Mutating a nanobody against a putative glycine cleavage system H protein

The target is a putative glycine cleavage system H protein from Propionibacterium acidifaciens: MAQFPAGLRRGGEHEWVRSGEGGATARIGITAAAAADLGDVVRVELPTVGSEVVAGDACGEPESTSTALEVHSPLTGVVSAVNEAAAAAPETICSSPYDEGWLFEVESDEAQGSDGPPDHAGPTGSQSVATGPLR

The starting binder is a nanobody: QVQLQESGGGLVQAGGSLRLSCAASGSDISNYGMGWYRQAPGKEREFVAGILTRGRTYYADSVKGRFTISRDNDTVYLQMNSLKPEDTAVYYCAALEPPIGRRRRGNEYWGQGTQVTVSS

This is the structural model for those sequences.
């Protein structure tokens, strides 16, 4: 549980991202560490499917009794799905953060390149997470 | 403020067609995305189709190839062909502000809905 799963990448300090085939889609959730820090999640705000989003914009907000965590889109495009089961049972975000506790998906306006870096992040230093604005 | 009003719902036999319209009034929504959503009794509201600010269309898998969203200025349409009983729902129109210069969700405006009933 404490390990970050293979095949996922970090979207920022608190998010994981699973890219779909060709990189045109991404599924986002929070890491187990972020879920542990947040505590028991009692509510989650999710974006509306069909909404346009810009990379780095706030797009979801799981909330415990004491605090809330902003979750950001890794892509510019449209929200293509939200996890309504997690909205109905927010504890799932804590108990299964990398599987059933996913939050939302986005679909990019642009196809991903064939050389496939994990996302559109630039080199260290130009991308803010190390790189960049998502943080 | 934006006011949205749906029309065009009704009763239709399976295999038939309906065209929904959504008229927007009030503030200018030319820079908003528009979408259609539906809610069947006892179920959560689900996305059906959207048209983004730049004109790209986007569909739920369950309606791809059967439904077409289009837009003419401040009116959005949903052409629904090859209707099935599972398409029975209240259909809602929405205007969705993109997050231009903002870090949070844009404003969302919703219509009151129009009933679509598909009989077998």
């Amino acid at each position: 549980m404490a390990q970050f799963p293979a095949g996922l990448r970090r979207g920022g300090e608190h998010e994981w991202v699973r890219s779909g085939e060709g990189g045109a889609t991404a599924r986002i959730g929070i890491t187990a560490a972020a879920a542990a820090d947040l505590g028991d999640v009692v509510r989650v705000e999710l974006p509306t499917v069909g909404s346009e989003v810009v990379a780095g914009d706030a797009c979801g907000e799981p909330e415990s009794t004491s605090t809330a965590l902003e979750v950001h889109s890794p892509l510019t495009g449209v929200v293509s799905a939200v996890n309504e089961a997690a909205a109905a049972a927010p504890e799932t975000i804590c108990s299964s953060p990398y599987d059933e506790g996913w939050l939302f998906e986005v679909e990019s306006d642009e196809a991903q390149g064939s050389d496939g870096p994990p996302d559109h992040a630039g080199p260290t230093g130009s991308q803010s997470v190390a790189t960049g604005p998502l943080r | 403020q934006v006011q949205l009003q749906e029309s065009g719902g009704g009763l239709v036999q399976a295999g038939g067609s309906l065209r929904l319209s959504c008229a927007a009034s009030g503030s200018d929504i030319s820079n908003y995305g528009m979408g259609w959503y539906r809610q069947a009794p006892g179920k959560e509201r689900e996305f059906v189709a959207g048209i983004l600010t730049r004109g790209r269309t986007y569909y739920a898998d369950s309606v791809k190839g059967r439904f077409t969203i289009s837009r003419d200025n401040d009116t959005v349409y949903l052409q629904m062909n090859s209707l099935k009983p599972e398409d029975t729902a209240v259909y809602y129109c929405a205007a969705l502000e993109p997050p231009i210069g903002r870090r949070r969700r844009g404003n969302e405006y919703w219509g009151q809905g129009t009933q679509v009933t598909v009989s077998s």

The site centres on the target's Thr48, Val49, Gly50, Ser51 and Glu52, a stretch of loop and strand with valines and acidic residues nearby. The nanobody lays framework aromatics against Thr48 to Gly50, its CDR2 loop against Glu52, Val78 and Glu107, and its CDR3 loop against residues from Glu45 to Asp57. Numbering is sequential along each chain and follows no antibody scheme. All structures and binding effects here are computed, so experiments might show otherwise.

The first candidate is Tyr58Gly, at a CDR2 tyrosine that rests on the target's Val78. The mutation is predicted to diminish binding. Glycine makes no lasting contact with the target, suggesting that some side-chain bulk is useful here. The starting sequence remains the working design, which changes only when a candidate scores above it.

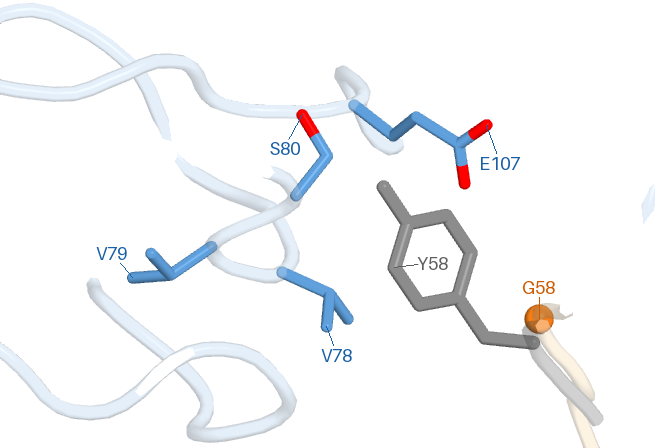
Tyr58Gly near target Val78, Ser80 and Glu107, with the old side chain gray, the new residue orange and the target blue. Each close-up shows one of several predicted models, with close polar atoms joined by dashes; the description keeps to bonds found in a majority of the models.

In CDR1, Gly33Met replaces a glycine that only grazes the target's Glu52. The result is a large predicted loss. The candidate cannot be placed reliably on the target, possibly because there is no room for a long side chain.

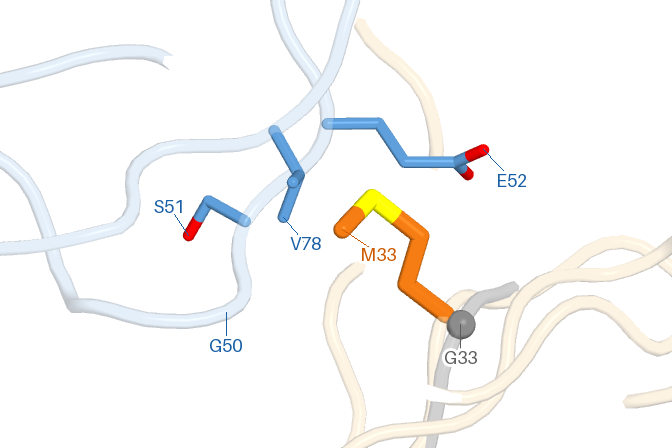
Gly33Met laid onto the earlier pose, with target Gly50, Ser51, Glu52 and Val78.

Leu52Tyr changes a CDR2 leucine that lies against the target's Glu52 and Val78. Predicted binding is about the same, so leucine stays. Tyrosine keeps both contacts, packs against target Gly50 and hydrogen bonds to its backbone. However, binder Thr53 loses a hydrogen bond to Glu52, and binder Pro99 leaves target Asp57. The gains and losses may cancel.

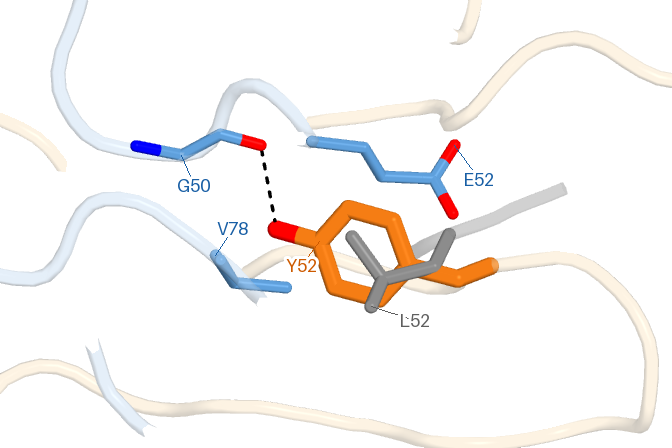
Leu52Tyr with target Gly50, Glu52 and Val78.

Leu96Ile alters a CDR3 leucine in contact with the target's Thr48. This candidate scores far below the working design and has no dependable pose. The two side chains are equal in size, but isoleucine branches next to the backbone, a shape that may fit poorly here.

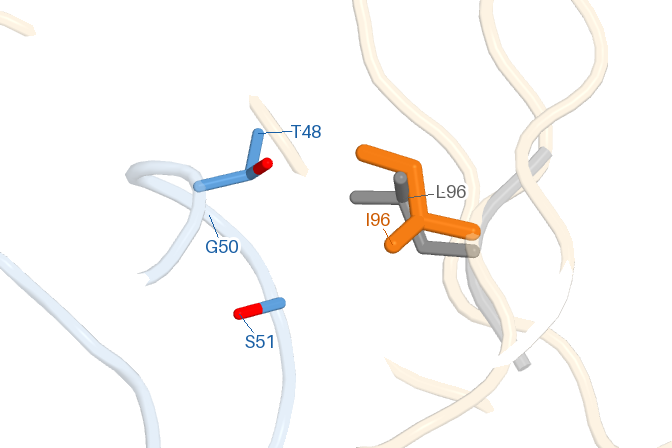
Leu96Ile with target Thr48, Gly50 and Ser51.

Further along CDR3, Arg102Asn replaces an arginine that just brushes the target's Asp57. It is predicted to boost binding and enters the working design. Asparagine has no steady partner on the target, but the pose shifts: binder Arg105 settles on target Pro47, while binder Tyr37 stops packing against target Val49. The benefit seems indirect, and these contacts do not clearly explain it.

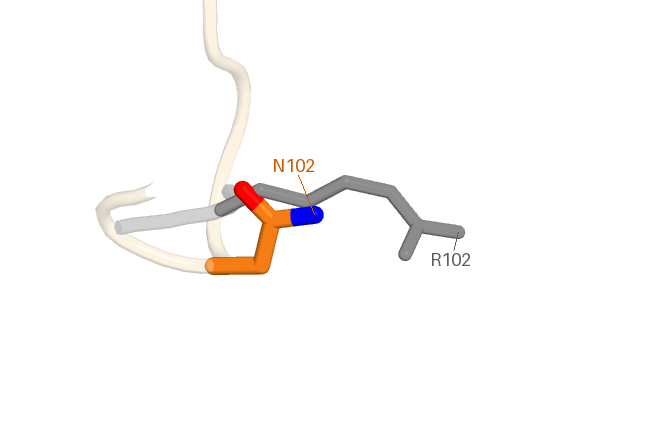
Arg102Asn, with no target residue close enough to be drawn.

Arg103Tyr changes the neighbouring arginine, whose backbone hydrogen bonds to the backbone of target Ala58. The candidate is a far poorer predicted binder, and its placement is uncertain. Tyrosine could in principle make the same bond, so arginine may matter for the loop's shape or for its charge near an acidic surface.

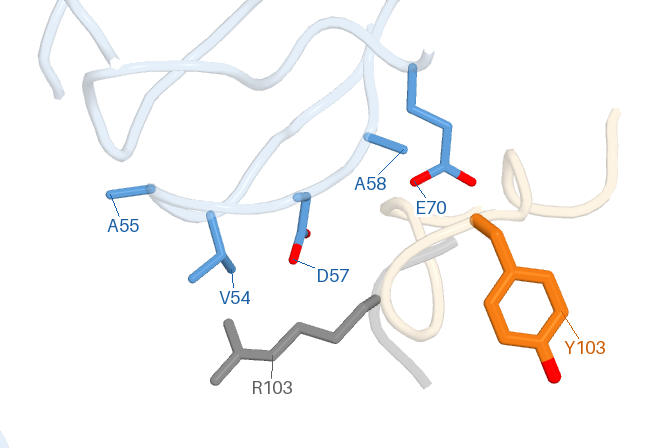
Arg103Tyr laid onto the earlier pose, with target Val54, Asp57, Ala58 and Glu70.

Gly33Ala adds a methyl group to the CDR1 glycine at the edge of target Glu52. This nanobody is predicted to bind much more weakly, and no convincing complex emerges. Since both alanine and methionine fare badly, the position probably either lacks space for any side chain or needs a backbone shape that favors glycine.

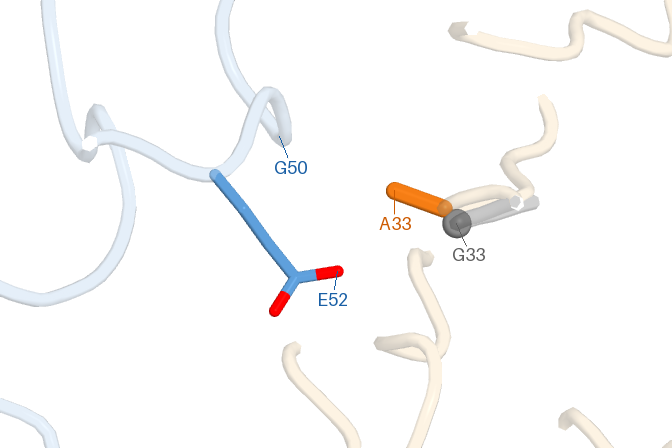
Gly33Ala laid onto the earlier pose, with target Gly50 and Glu52.

Leu52Arg puts a positive charge where leucine meets the target's Glu52 and Val78. The predicted loss is large, with no reliable pose. A nearby glutamate does not guarantee a useful salt bridge, and this spot beside a valine may need an uncharged packing surface, which leucine and tyrosine both offer.

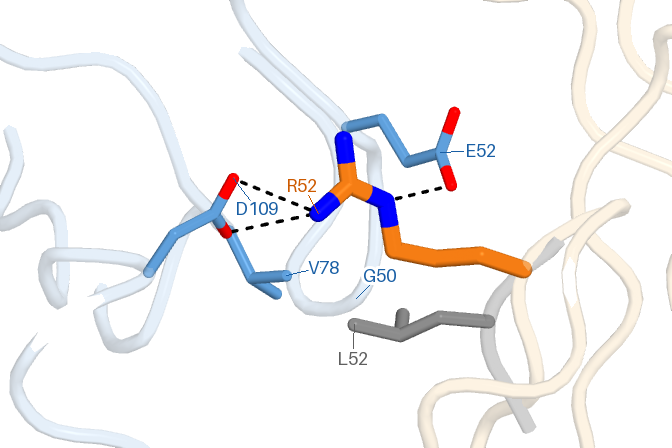
Leu52Arg with target Gly50, Glu52, Val78 and Asp109.

Arg105Lys exchanges a CDR3 arginine that forms a salt bridge with target Glu45, hydrogen bonds to the backbone of Leu46 and rests on Pro47. The candidate scores below the working design. Lysine retains only the salt bridge. Elsewhere, binder Tyr58 leaves target Ser80, and binder Arg103 loses its bond to target Ala58. Arginine's flat, hydrogen-bonding guanidinium group apparently supplies more than charge.

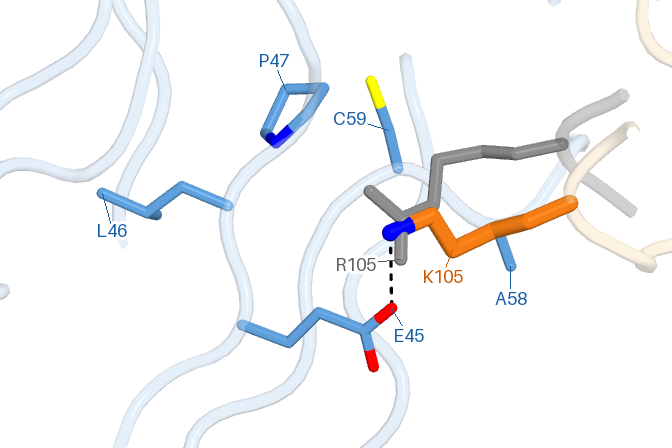
Arg105Lys with target Glu45, Leu46, Pro47 and Ala58.

In CDR2, Thr53Asn replaces a threonine that packs against target Glu52 and hydrogen bonds to it through both backbone and side chain. The mutation is predicted to diminish binding sharply. Asparagine holds no stable contact, and the pose moves. Binder Leu96 reaches target Ser51 and binder Arg104 pairs with target Glu61, but contacts with target Ser80, Ala58 and Pro47 disappear. Threonine's close fit to Glu52 likely anchors the interface in a way that polarity alone cannot.

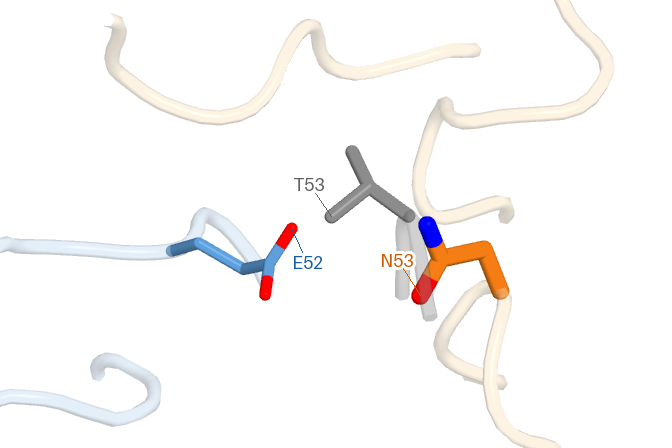
Thr53Asn with target Glu52.

Leu52Ile reshapes the side chain lying on the target's Glu52 and Val78. Predicted binding is essentially unchanged, and the working design keeps leucine. Isoleucine touches only Glu52. In a shifted pose, binder Leu96 and Pro98 gain contacts with target Ser51 and Glu52, respectively, while links to target Glu107, Ser80 and Ala58 are lost. The position seems to tolerate several uncharged shapes.

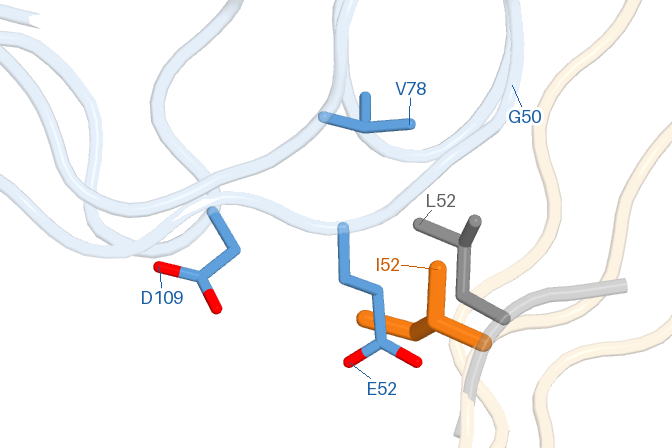
Leu52Ile with target Gly50, Glu52, Val78 and Asp109.

Tyr58Ile replaces the CDR2 tyrosine, which in the current working design sits against the target's Ser80 and Glu107. This is a better predicted binder, and the mutation is carried forward with Arg102Asn. Isoleucine only skims target Gly50 and Val78, the pose shifts, and binder Arg105 lifts off target Pro47. Added contacts therefore do not account for the gain. Given the earlier loss with glycine, a medium-sized hydrophobic residue may preserve useful bulk while letting the nanobody seat differently.

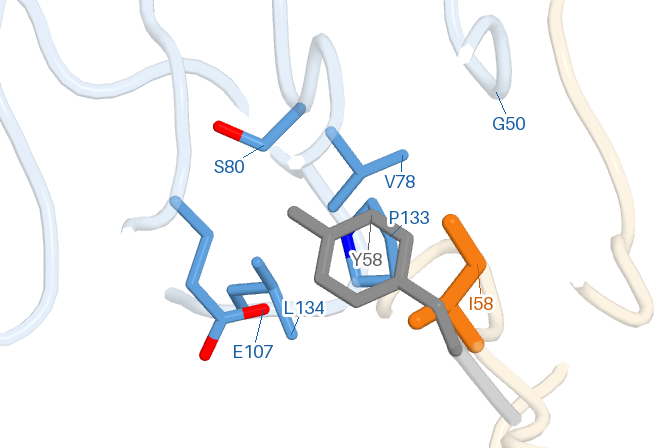
Tyr58Ile with target Gly50, Val78, Ser80 and Glu107.

Leu96Phe enlarges the CDR3 leucine, which now rests on the target's Gly50. The candidate is predicted to bind more tightly and becomes the working design. Phenylalanine packs against target Thr48 and Ser51. As the pose adjusts, binder Tyr37 regains its packing on target Val49, and the backbone of binder Arg103 hydrogen bonds to target Asp57. The flat ring may cover this stretch better, and like leucine it lacks isoleucine's branch beside the backbone.

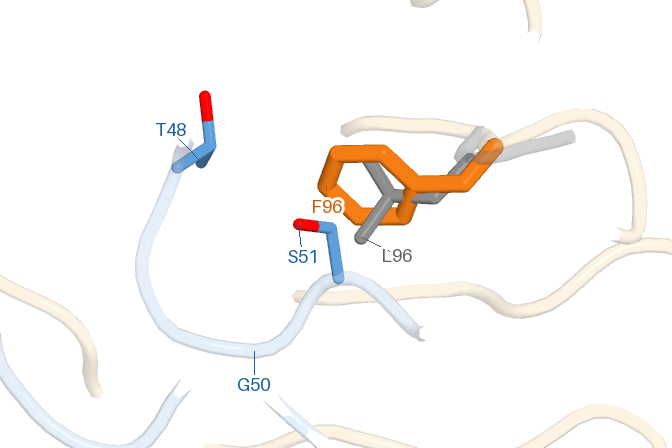
Leu96Phe with target Thr48, Gly50 and Ser51, the old binder laid onto the new pose.

Arg56Thr shortens a CDR2 residue that forms a salt bridge with target Glu107 and leans on Gln112. A large predicted loss follows, leaving no trustworthy pose. Threonine has neither the charge nor the reach of arginine, so losing the salt bridge is a likely cause.

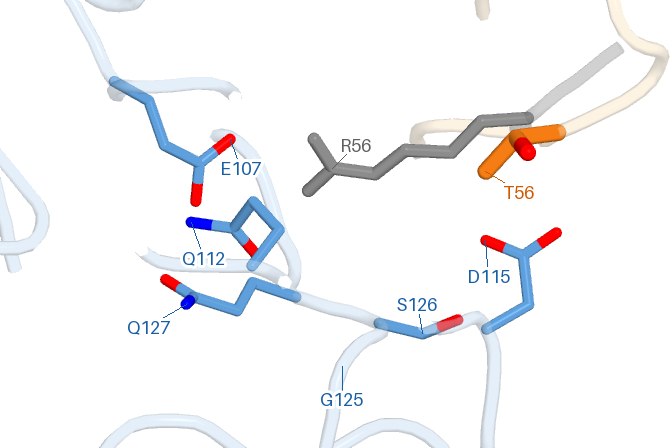
Arg56Thr laid onto the earlier pose, with target Glu107, Gln112 and Asp115.

Pro99Ile changes a CDR3 proline that lies along the target's Glu52, Val53 and Val54. It scores below the working design. Isoleucine touches the same residues, so the contacts offer no explanation. Proline's rigid ring may help hold the loop in shape.

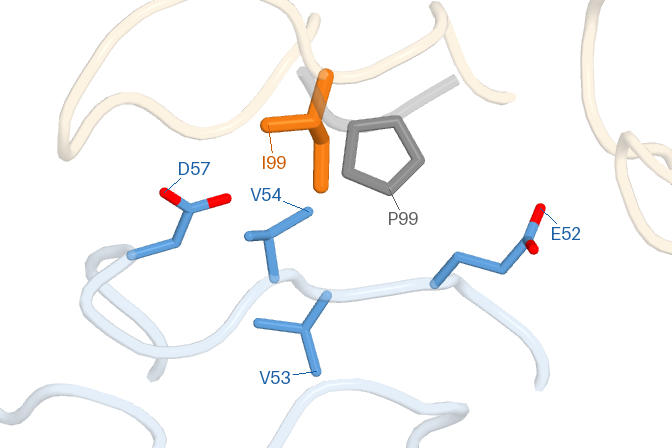
Pro99Ile with target Glu52, Val53, Val54 and Asp57.

The best design combines Tyr58Ile, Leu96Phe and Arg102Asn. It is a far better predicted binder than the start, and its interface is modelled with confidence.

Its sequence is: QVQLQESGGGLVQAGGSLRLSCAASGSDISNYGMGWYRQAPGKEREFVAGILTRGRTIYADSVKGRFTISRDNDTVYLQMNSLKPEDTAVYYCAAFEPPIGNRRRGNEYWGQGTQVTVSS

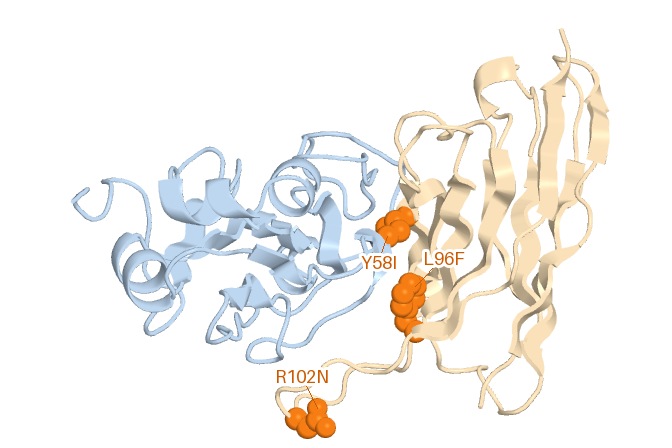
The final complex, with the target pale blue, the binder pale orange and the side chains from Tyr58Ile, Leu96Phe and Arg102Asn as orange spheres.

For this target, the predictions favor aromatic cover over its Thr48 to Ser51 stretch, supplied by the binder's Tyr37, Phe47, Phe96 and Trp110, with binder Glu108 hydrogen bonding to Thr48. Around target Glu52, they favor a binder with a hydrogen-bonding threonine at 53, an uncharged packing residue at 52 and proline at 99. Arginine is preferred at binder position 56 for pairing with target Glu107, at 103 beside target Asp57 and Ala58, and at 105 against target Pro47 and Ala58. The binder's Ile58 and Asn102 are favored despite making little direct contact.

The predictions argue against adding a side chain at binder position 33, removing the one at 58, placing arginine at 52 or branching next to the backbone at 96. Even mild-looking swaps, such as asparagine for Thr53 or lysine for Arg105, are predicted to weaken binding.